The target is a DUF4154 domain-containing protein from Halioxenophilus aromaticivorans.

Target sequence: MLGLLLSRRRFTAKLAIALAGVYCGLVMAEDPKQQVVKAAFVFNIAKFVSWPATNQSTNQLRICSYNTSPLGTGGELLKRRKFHGKPVVLATLEQWEGINRCTILLVSADNLTRFESDRLTAEPKSTLVIADFTQHDDLAGVAYEGVHVSLVRKGTRIGFEINLTGLEESGLKVSSELLKLADIVERPR

Starting minibinder sequence: SDKEEIIKIRKKFFQSTIDFLDETLEEFKEEVKELKKNGPGSNEDDIKFFNQLEKAEKEFYEAIKKMMEEFMEEEEEEEKKKFKRKQ

Here is the predicted structure of the unmutated complex.
């Protein structure tokens, strides 16, 4: 009897966590289906990028964010994936000194100014910076220093823009295939 | 031929997104399978609940796949418009 009750509580907790991920997305202003699509885009974009051989954790794909729950439901699904056989790990970037342990930095529109300020203290060496402007059309269409990829809204769908000059300066290599799928953006004159 | 190459790359990117969703659903199915076999109360009501949950998750991911198919169709239409404007 007690073993059944304890097992039901653990089962209920697992299901509650899965359902809470969906409901958290629904309670937020953003559609959880859009969050999953954004997560898939981040994961797929990463497949077209090559990082230089460095000490940046070879045992995981480390996705950092200023936010504690980036991409909502989508972020929870990323944690369950493998990237080239490595686990995907989401981490909060508490201090900028930790940036070089990040394979990817996700930057929300609200954190763009913070990111720009932090970058001035030390340029990331091998971190792919992806900004999310899907709910901020006013930020789309131009490049931002240190931002390599921007997720944007194109009508009813999600697309992405590439700061080609920024990528070339970063030492990251990007497949020509990805460049053919994206709009290329430049800094404002 | 450039058009064919772009279509191929889009299908590859789209298929990778579908693979991401399919892998997620398969992992969920395996978790439910283990819970039915070794989990709390392997009675009929618990199994019915697991089946309903599995169905709900499948429907959620199928809706996302359908949305992605619509996105790809919209991108193809926009590409056709860009080509016509250049001519």
């Amino acid at each position: 009897m007690l073993g059944l009750l304890l097992s039901r509580r653990r089962f209920t907790a697992k299901l509650a966590i899965a359902l809470a991920g969906v409901y958290c997305g629904l309670v937020m202003a953003e559609d959880p289906k859009q969050q999953v699509v954004k997560a898939a885009f981040v994961f797929n974009i990463a497949k077209f990028v090559s990082w230089p051989a460095t000490n940046q954790s070879t045992n995981q794909l480390r996705i950092c964010s200023y936010n504690t729950s980036p991409l909502g439901t989508g972020g929870e699904l990323l944690k369950r994936r493998k990237f080239h056989g490595k686990p995907v790990v989401l981490a909060t970037l508490e201090q900028w000194e930790g940036i070089n342990r990040c394979t990817i930095l996700l930057v929300s529109a609200d954190n763009l100014t913070r990111f720009e300020s932090d970058r001035l203290t030390a340029e990331p060496k091998s971190t792919l910076v992806i900004a999310d402007f899907t709910q901020h059309d006013d930020l789309a269409g131009v490049a931002y220093e240190g931002v390599h990829v921007s997720l944007v809204r194109k009508g009813t769908r999600i697309g992405f823009e590439i700061n080609l000059t920024g990528l070339e300066e970063s030492g990251l290599k990007v497949s020509s295939e990805l460049l053919k799928l994206a709009d290329i953006v430049e800094r404002p004159r | 031929s450039d058009k064919e190459e772009i279509i191929k790359i889009r299908k590859k990117f789209f298929q990778s997104t579908i693979d991401f969703l399919d892998e997620t659903l398969e992992e969920f199915k395996e978790e439910v399978k283990e819970l039915k076999k070794n989990g709390p109360g392997s009675n009929e009501d618990d199994i019915k609940f697991f089946n309903q949950l599995e169905k709900a998750e499948k429907e959620f991911y199928e809706a996302i796949k359908k949305m992605m198919e619509e996105f790809m169709e919209e991108e193809e239409e926009e590409e056709k418009k860009k080509f016509k404007r250049k001519q």

All structures and changes in binding described here are computed predictions, not measurements.

What does p.Thr24Ser do in the binder's first helix, where the threonine rests against target Leu77? It is predicted to strengthen binding, and this design becomes the parent sequence. Serine keeps the Leu77 contact and adds a hydrogen bond to target Arg81, although binder Asp46 loses its salt bridge to target Arg8. Shedding the methyl group may let the hydroxyl turn toward Arg81.

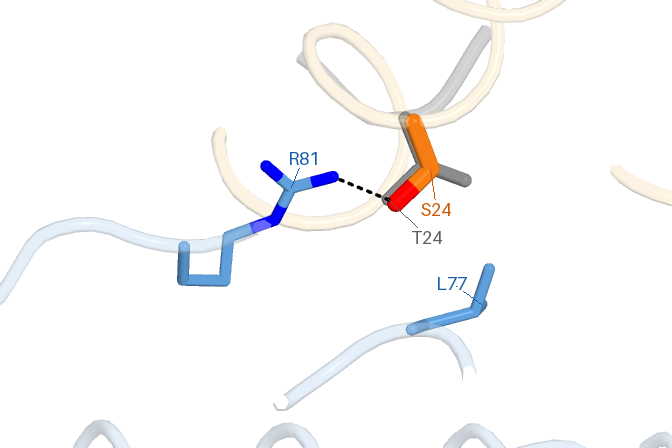
Close-up of p.Thr24Ser with target Leu77 and Arg81, showing the old side chain in gray, the new one in orange and target residues in blue. Here and below, any dashes link polar atoms that lie close in one sampled model; only those that persist from model to model count as bonds in the text.

How does the binder respond to p.Phe28Ile with p.Ala63Val, given that Phe28 in the first helix lies against target Lys14 and Ala63 in the second grazes target Lys33? The design badly underperforms in silico and is dropped. No reliable pose emerges, so its contacts cannot be interpreted. Both new side chains are beta-branched, which helices tolerate less well, but neither can be singled out.

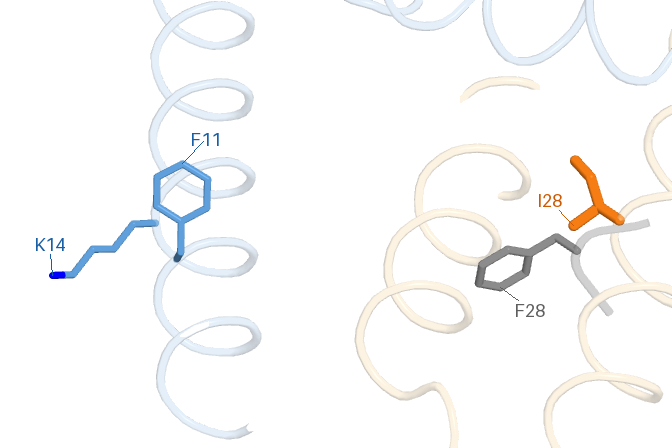
Close-up of p.Phe28Ile with target Phe11 and Lys14.

What comes of p.Phe14Tyr, at a first-helix position with no lasting target contact? The modelled interaction gets much stronger, and the substitution is carried forward. Tyrosine just reaches target Phe41 and Arg157, and neighboring binder Phe13 gains a backbone hydrogen bond to target Asn44, while binder Phe71 leaves target Thr156. The hydroxyl may help seat the helix, though such light contacts hardly explain so large a gain.

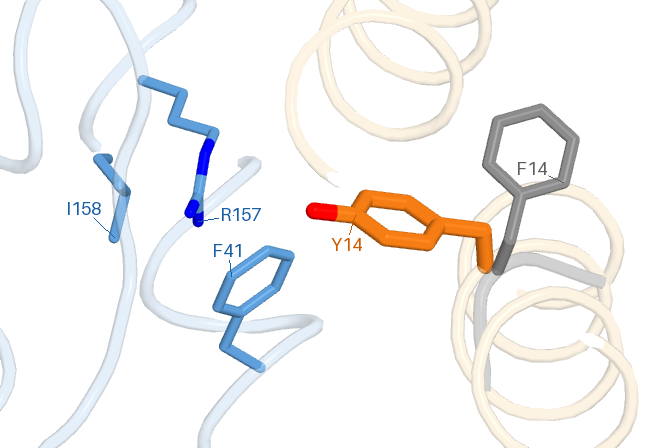
Close-up of p.Phe14Tyr with target Phe41, Arg157 and Ile158.

What happens with p.Phe28Trp, when binder Phe28 has no steady target contact in the current parent sequence? Predicted binding is essentially unchanged, and phenylalanine stays. Tryptophan finds no lasting partner either, so its larger ring seems to be tolerated without contributing.

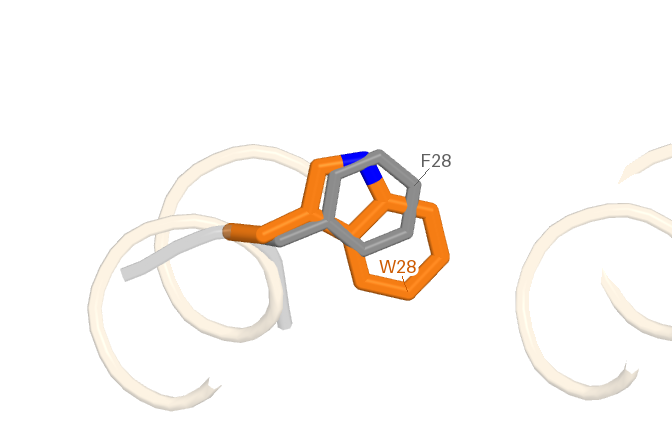
Close-up of p.Phe28Trp, with the old binder laid onto the new pose and no target residue close enough to draw.

How does p.Met67Ile fare in the second helix, where the methionine leans on target Lys33? This design is expected to be a much weaker binder and is set aside. Isoleucine makes no steady target contact, and binder Phe13 loses its backbone hydrogen bond to target Asn44, although binder Arg10 now meets target Leu181. A short, branched side chain probably cannot match methionine's flexible reach.

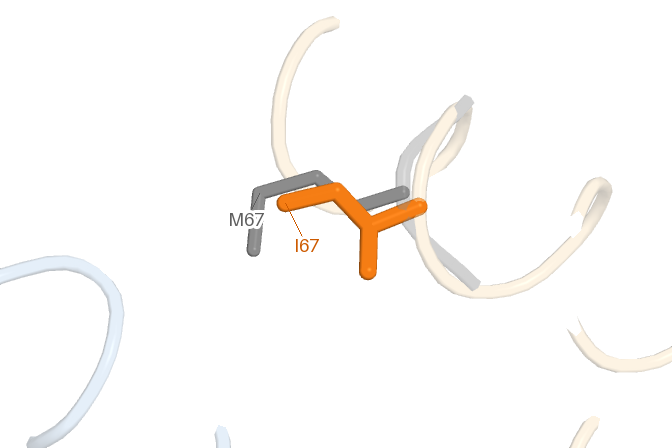
Close-up of p.Met67Ile, with the old binder laid onto the new pose and no target residue close enough to draw.

What follows from p.Glu27Tyr and p.Glu75Gln, when binder Glu27 forms a salt bridge with target Arg80 and Glu75, in the second helix, lies along target Arg157 and bridges to it? The pair is predicted to weaken binding sharply, so the parent sequence stands. The pose is too uncertain to assign contacts. Each substitution removes a negative charge facing an arginine, a plausible cause, though their effects cannot be separated.

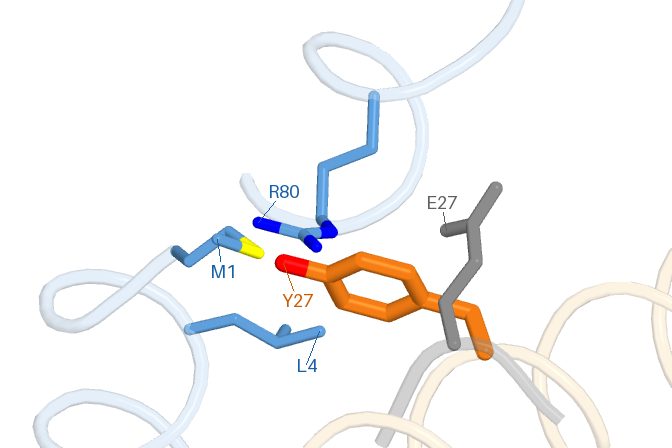
Close-up of p.Glu27Tyr, with the variant laid onto the earlier design's pose and target Met1, Leu4 and Arg80 drawn.

What about p.Thr17Leu with p.Glu27Asp, where binder Thr17 touches target Ala40 and hydrogen-bonds to Asn44, and binder Glu27 pairs with target Arg80? The design outperforms the parent sequence in silico and replaces it. Leucine gives up the hydrogen bond but covers target Ala40, Phe41 and Asn44, while aspartate forms salt bridges with both Arg80 and Arg81. Binder Ser16 also settles against target Asn44, as Phe13 loses its backbone bond there. Fuller nonpolar packing, a better placed charge or both could account for the gain.

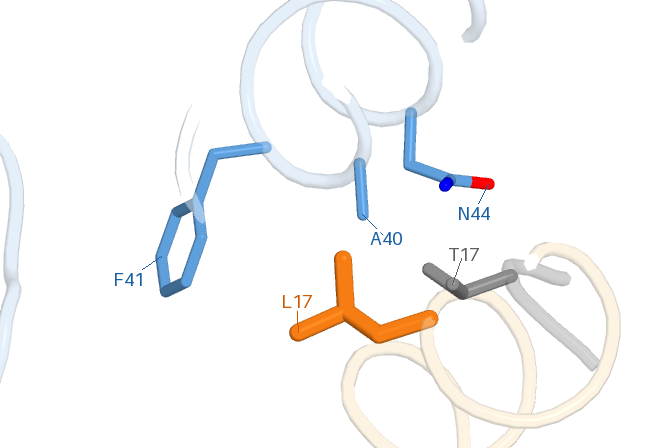
Close-up of p.Thr17Leu with target Ala40, Phe41 and Asn44.

What is the effect of p.Ser16Lys with p.Phe20Met, given that binder Ser16 sits against target Asn44 and binder Phe20 nestles among target Ala39, Ala40, Phe43, Leu77, Leu78 and Arg81? The modelled interaction gets far weaker, and neither substitution is kept. Lysine only brushes Asn44, and methionine gains a backbone hydrogen bond to Arg81 but loses Ala39 and Leu78. Binder Ile9 and Lys12 also part from target Glu177. Methionine may fill the pocket less well than a ring, or lysine may be too long for its site.

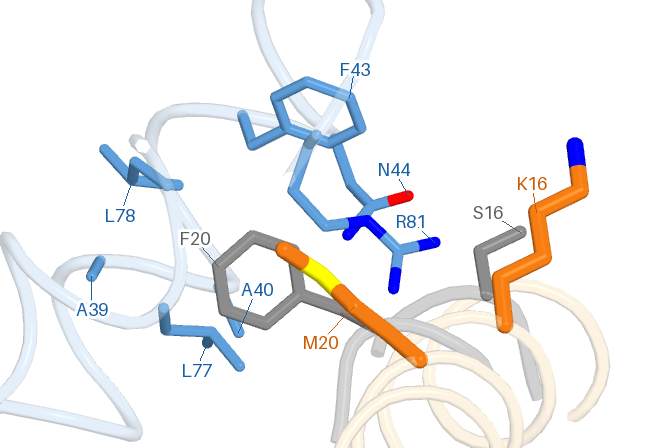
Close-up of p.Phe20Met and p.Ser16Lys with target Ala39, Ala40, Phe43, Asn44, Leu77, Leu78 and Arg81.

What does p.Asp2Glu change at the start of the first helix, where the aspartate has no regular target partner? In silico it performs about the same, and the parent sequence is retained. Glutamate carries the same charge and also stays clear of the target, which probably explains the indifference.

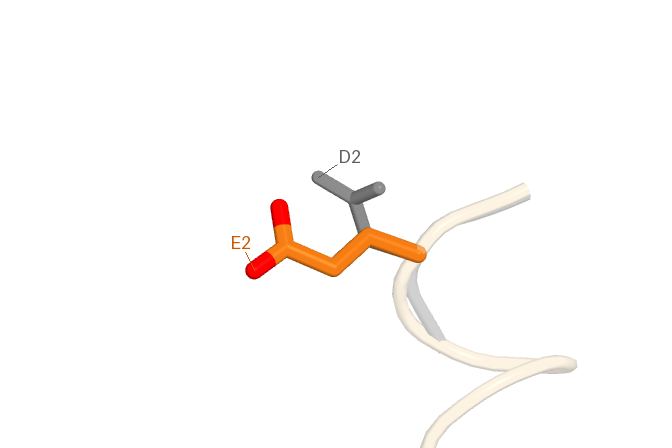
Close-up of p.Asp2Glu, with no target residue close enough to draw.

How do p.Phe28Ile and p.Glu31Asp work out, with binder Phe28 now resting on target Leu19 and binder Glu31 skimming target Arg80? Together they are predicted to weaken binding and are not adopted. The pose shifts, bringing isoleucine onto target Leu15 and Leu77 and aspartate into a salt bridge with Arg80. Binder Ser16 gains hydrogen bonds to target Asn44, but binder Lys12 loses its bridge to target Glu177, and binder Phe20 slips off Leu77. The shift may cost more than the new contacts return.

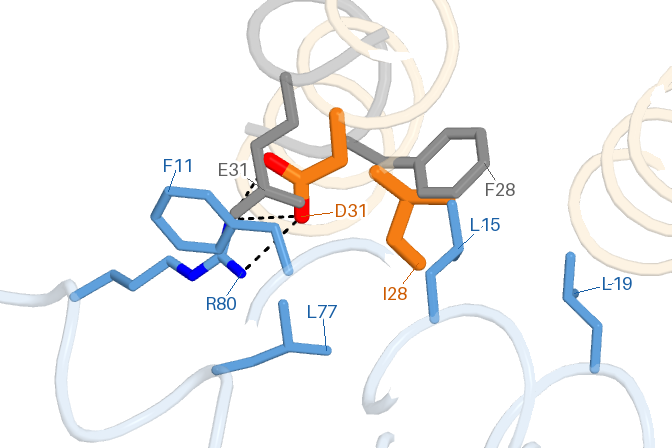
Close-up of p.Glu31Asp and p.Phe28Ile with target Phe11, Leu15, Leu19, Leu77 and Arg80.

Where do p.Tyr14Ala and p.Ser16Gln lead, when binder Tyr14 lightly touches target Phe41 and Arg157 and binder Ser16 contacts target Asn44? A far weaker binder is expected, so the parent sequence holds. Alanine has no steady target contact, while glutamine still meets Asn44. Binder Asp27 loses its bridge to target Arg80, and binder Phe71 and Glu75 lose packing against target Ile158 and Arg157, though binder Glu74 gains a bridge to Arg157. The missing tyrosine is a reasonable suspect given its earlier predicted benefit, but a longer residue at 16 could also be responsible.

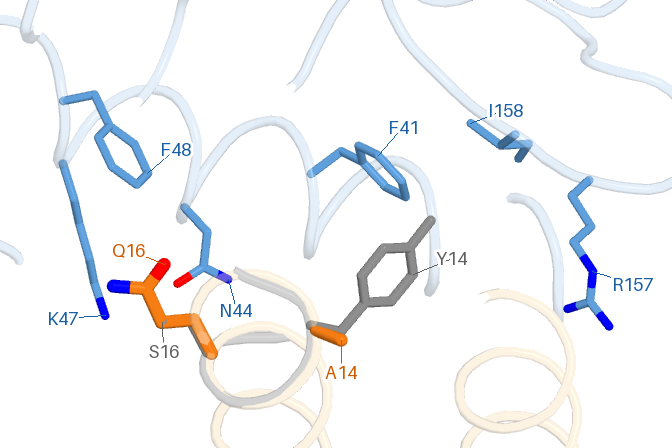
Close-up of p.Ser16Gln and p.Tyr14Ala with target Phe41, Asn44, Lys47, Phe48, Arg157 and Ile158.

What results from p.Glu5Lys with p.Ile64Val, where first-helix Glu5 bridges to target Lys180 and second-helix Ile64 lies on target Lys33 and Val36? The modelled interaction barely moves, and the design is not taken further. Lysine makes no steady contact, valine keeps only Lys33, and binder Asp27 loses its bridge to target Arg80. Binder Ile6 newly meets Lys180 and may compensate, but the contacts do not fully explain the tolerance.

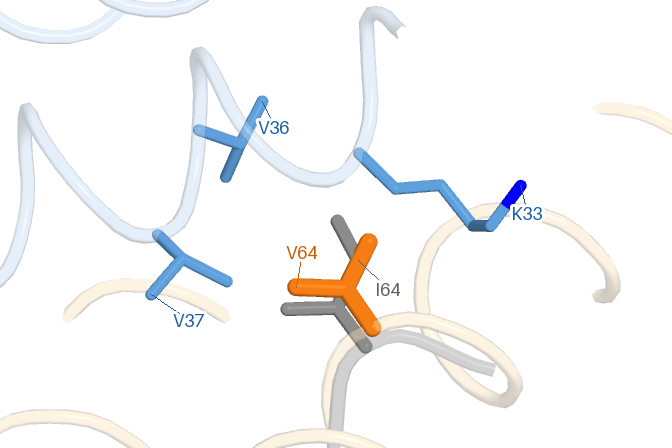
Close-up of p.Ile64Val with target Lys33, Val36 and Val37.

How does the design with p.Ser16Gly and p.Phe71Asn compare, given that binder Ser16 abuts target Asn44 and second-helix Phe71 lies against target Arg157 and Ile158? It is expected to be a stronger binder and becomes the parent sequence. Glycine scarcely touches Asn44, and asparagine keeps only Arg157. Binder Phe13 regains its backbone hydrogen bond to Asn44 and reaches target Leu178, while binder Met67 leaves target Lys33. Less bulk may let the first helix settle more snugly, though either substitution could be the cause.

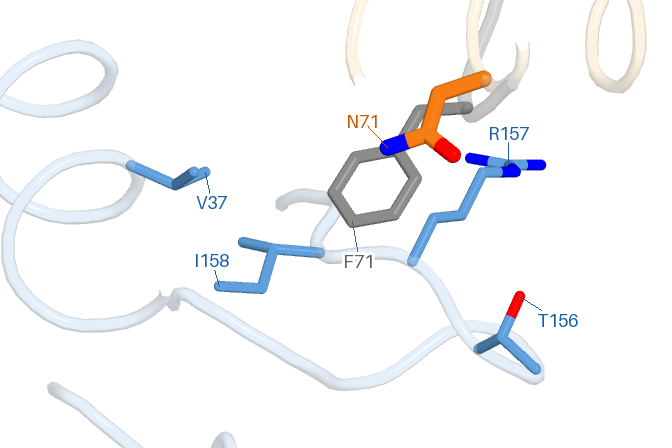
Close-up of p.Phe71Asn with target Val37, Thr156, Arg157 and Ile158.

What happens with p.Leu25Tyr in the first helix and p.Glu54Lys in the second, where neither original residue steadily touches the target? Binding is predicted to stay about level, and the parent sequence is unchanged. The new side chains also make no lasting target contact, so these positions appear to lie outside the interface.

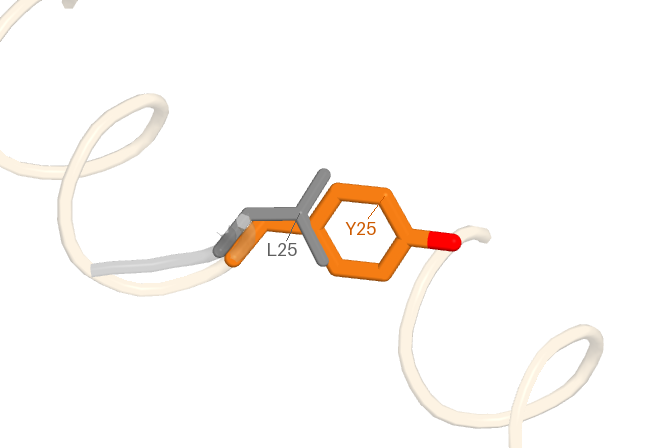
Close-up of p.Leu25Tyr, with no target residue close enough to draw.

And what of p.Glu54Lys with p.Ile64Val, when binder Glu54 is free of the target and Ile64 sits on target Lys33 and Val36? This design underperforms by a wide margin in silico and is discarded. Lysine stays unengaged and valine again loses Val36. Binder Phe28 leaves target Leu19, while binder Phe49 and Met67 pick up target Leu15 and Lys33, respectively. Each substitution was tolerated in another pairing, so the combination or the changed parent sequence may matter; the contacts offer no clear answer.

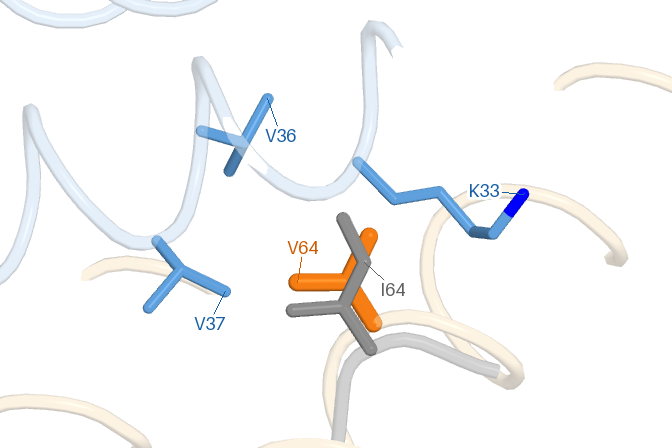
Close-up of p.Ile64Val with target Lys33, Val36 and Val37.

The best design overall carries p.Phe14Tyr, p.Ser16Gly, p.Thr17Leu, p.Thr24Ser, p.Glu27Asp and p.Phe71Asn. It far outperforms the starting minibinder in silico, with a confidently predicted interface.

Final sequence: SDKEEIIKIRKKFYQGLIDFLDESLEDFKEEVKELKKNGPGSNEDDIKFFNQLEKAEKEFYEAIKKMMEENMEEEEEEEKKKFKRKQ

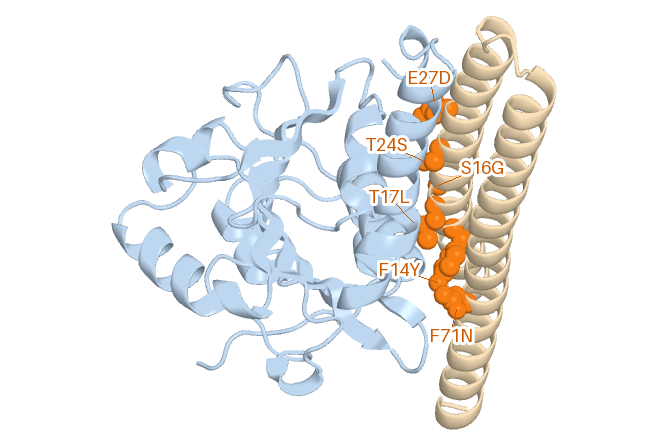
The whole final complex, with the target in pale blue, the binder in pale orange and side chains that differ from the start as orange spheres.

What, then, does this target want from a binder? The predictions favor a first helix with a nonpolar face: Ile9 against target Leu181, Phe13 among target Phe41, Ile45, Phe48 and Phe160, Leu17 over target Ala40 and Phe41, and Phe20 between target Phe43, Leu77 and Leu78. From the second helix, Phe60, Ile64 and Met68 cover the target patch around Lys33, Val36 and Val37. Tyrosine at binder position 14, serine at 24 beside target Arg81, and methionine rather than isoleucine at 67 are each supported by a single substitution.

The favored designs also place acidic side chains opposite the target's arginines, with Glu23, Asp27 and Glu31 facing Arg80 and Arg81, and Glu74, Glu75 and Glu78 facing Arg157. Evidence from paired substitutions is less certain, but it leans toward a very small residue at binder position 16 and shows that asparagine can serve at 71. It also argues against removing the rings at 14 and 20, neutralizing 27 and 75 together, or putting isoleucine at 28.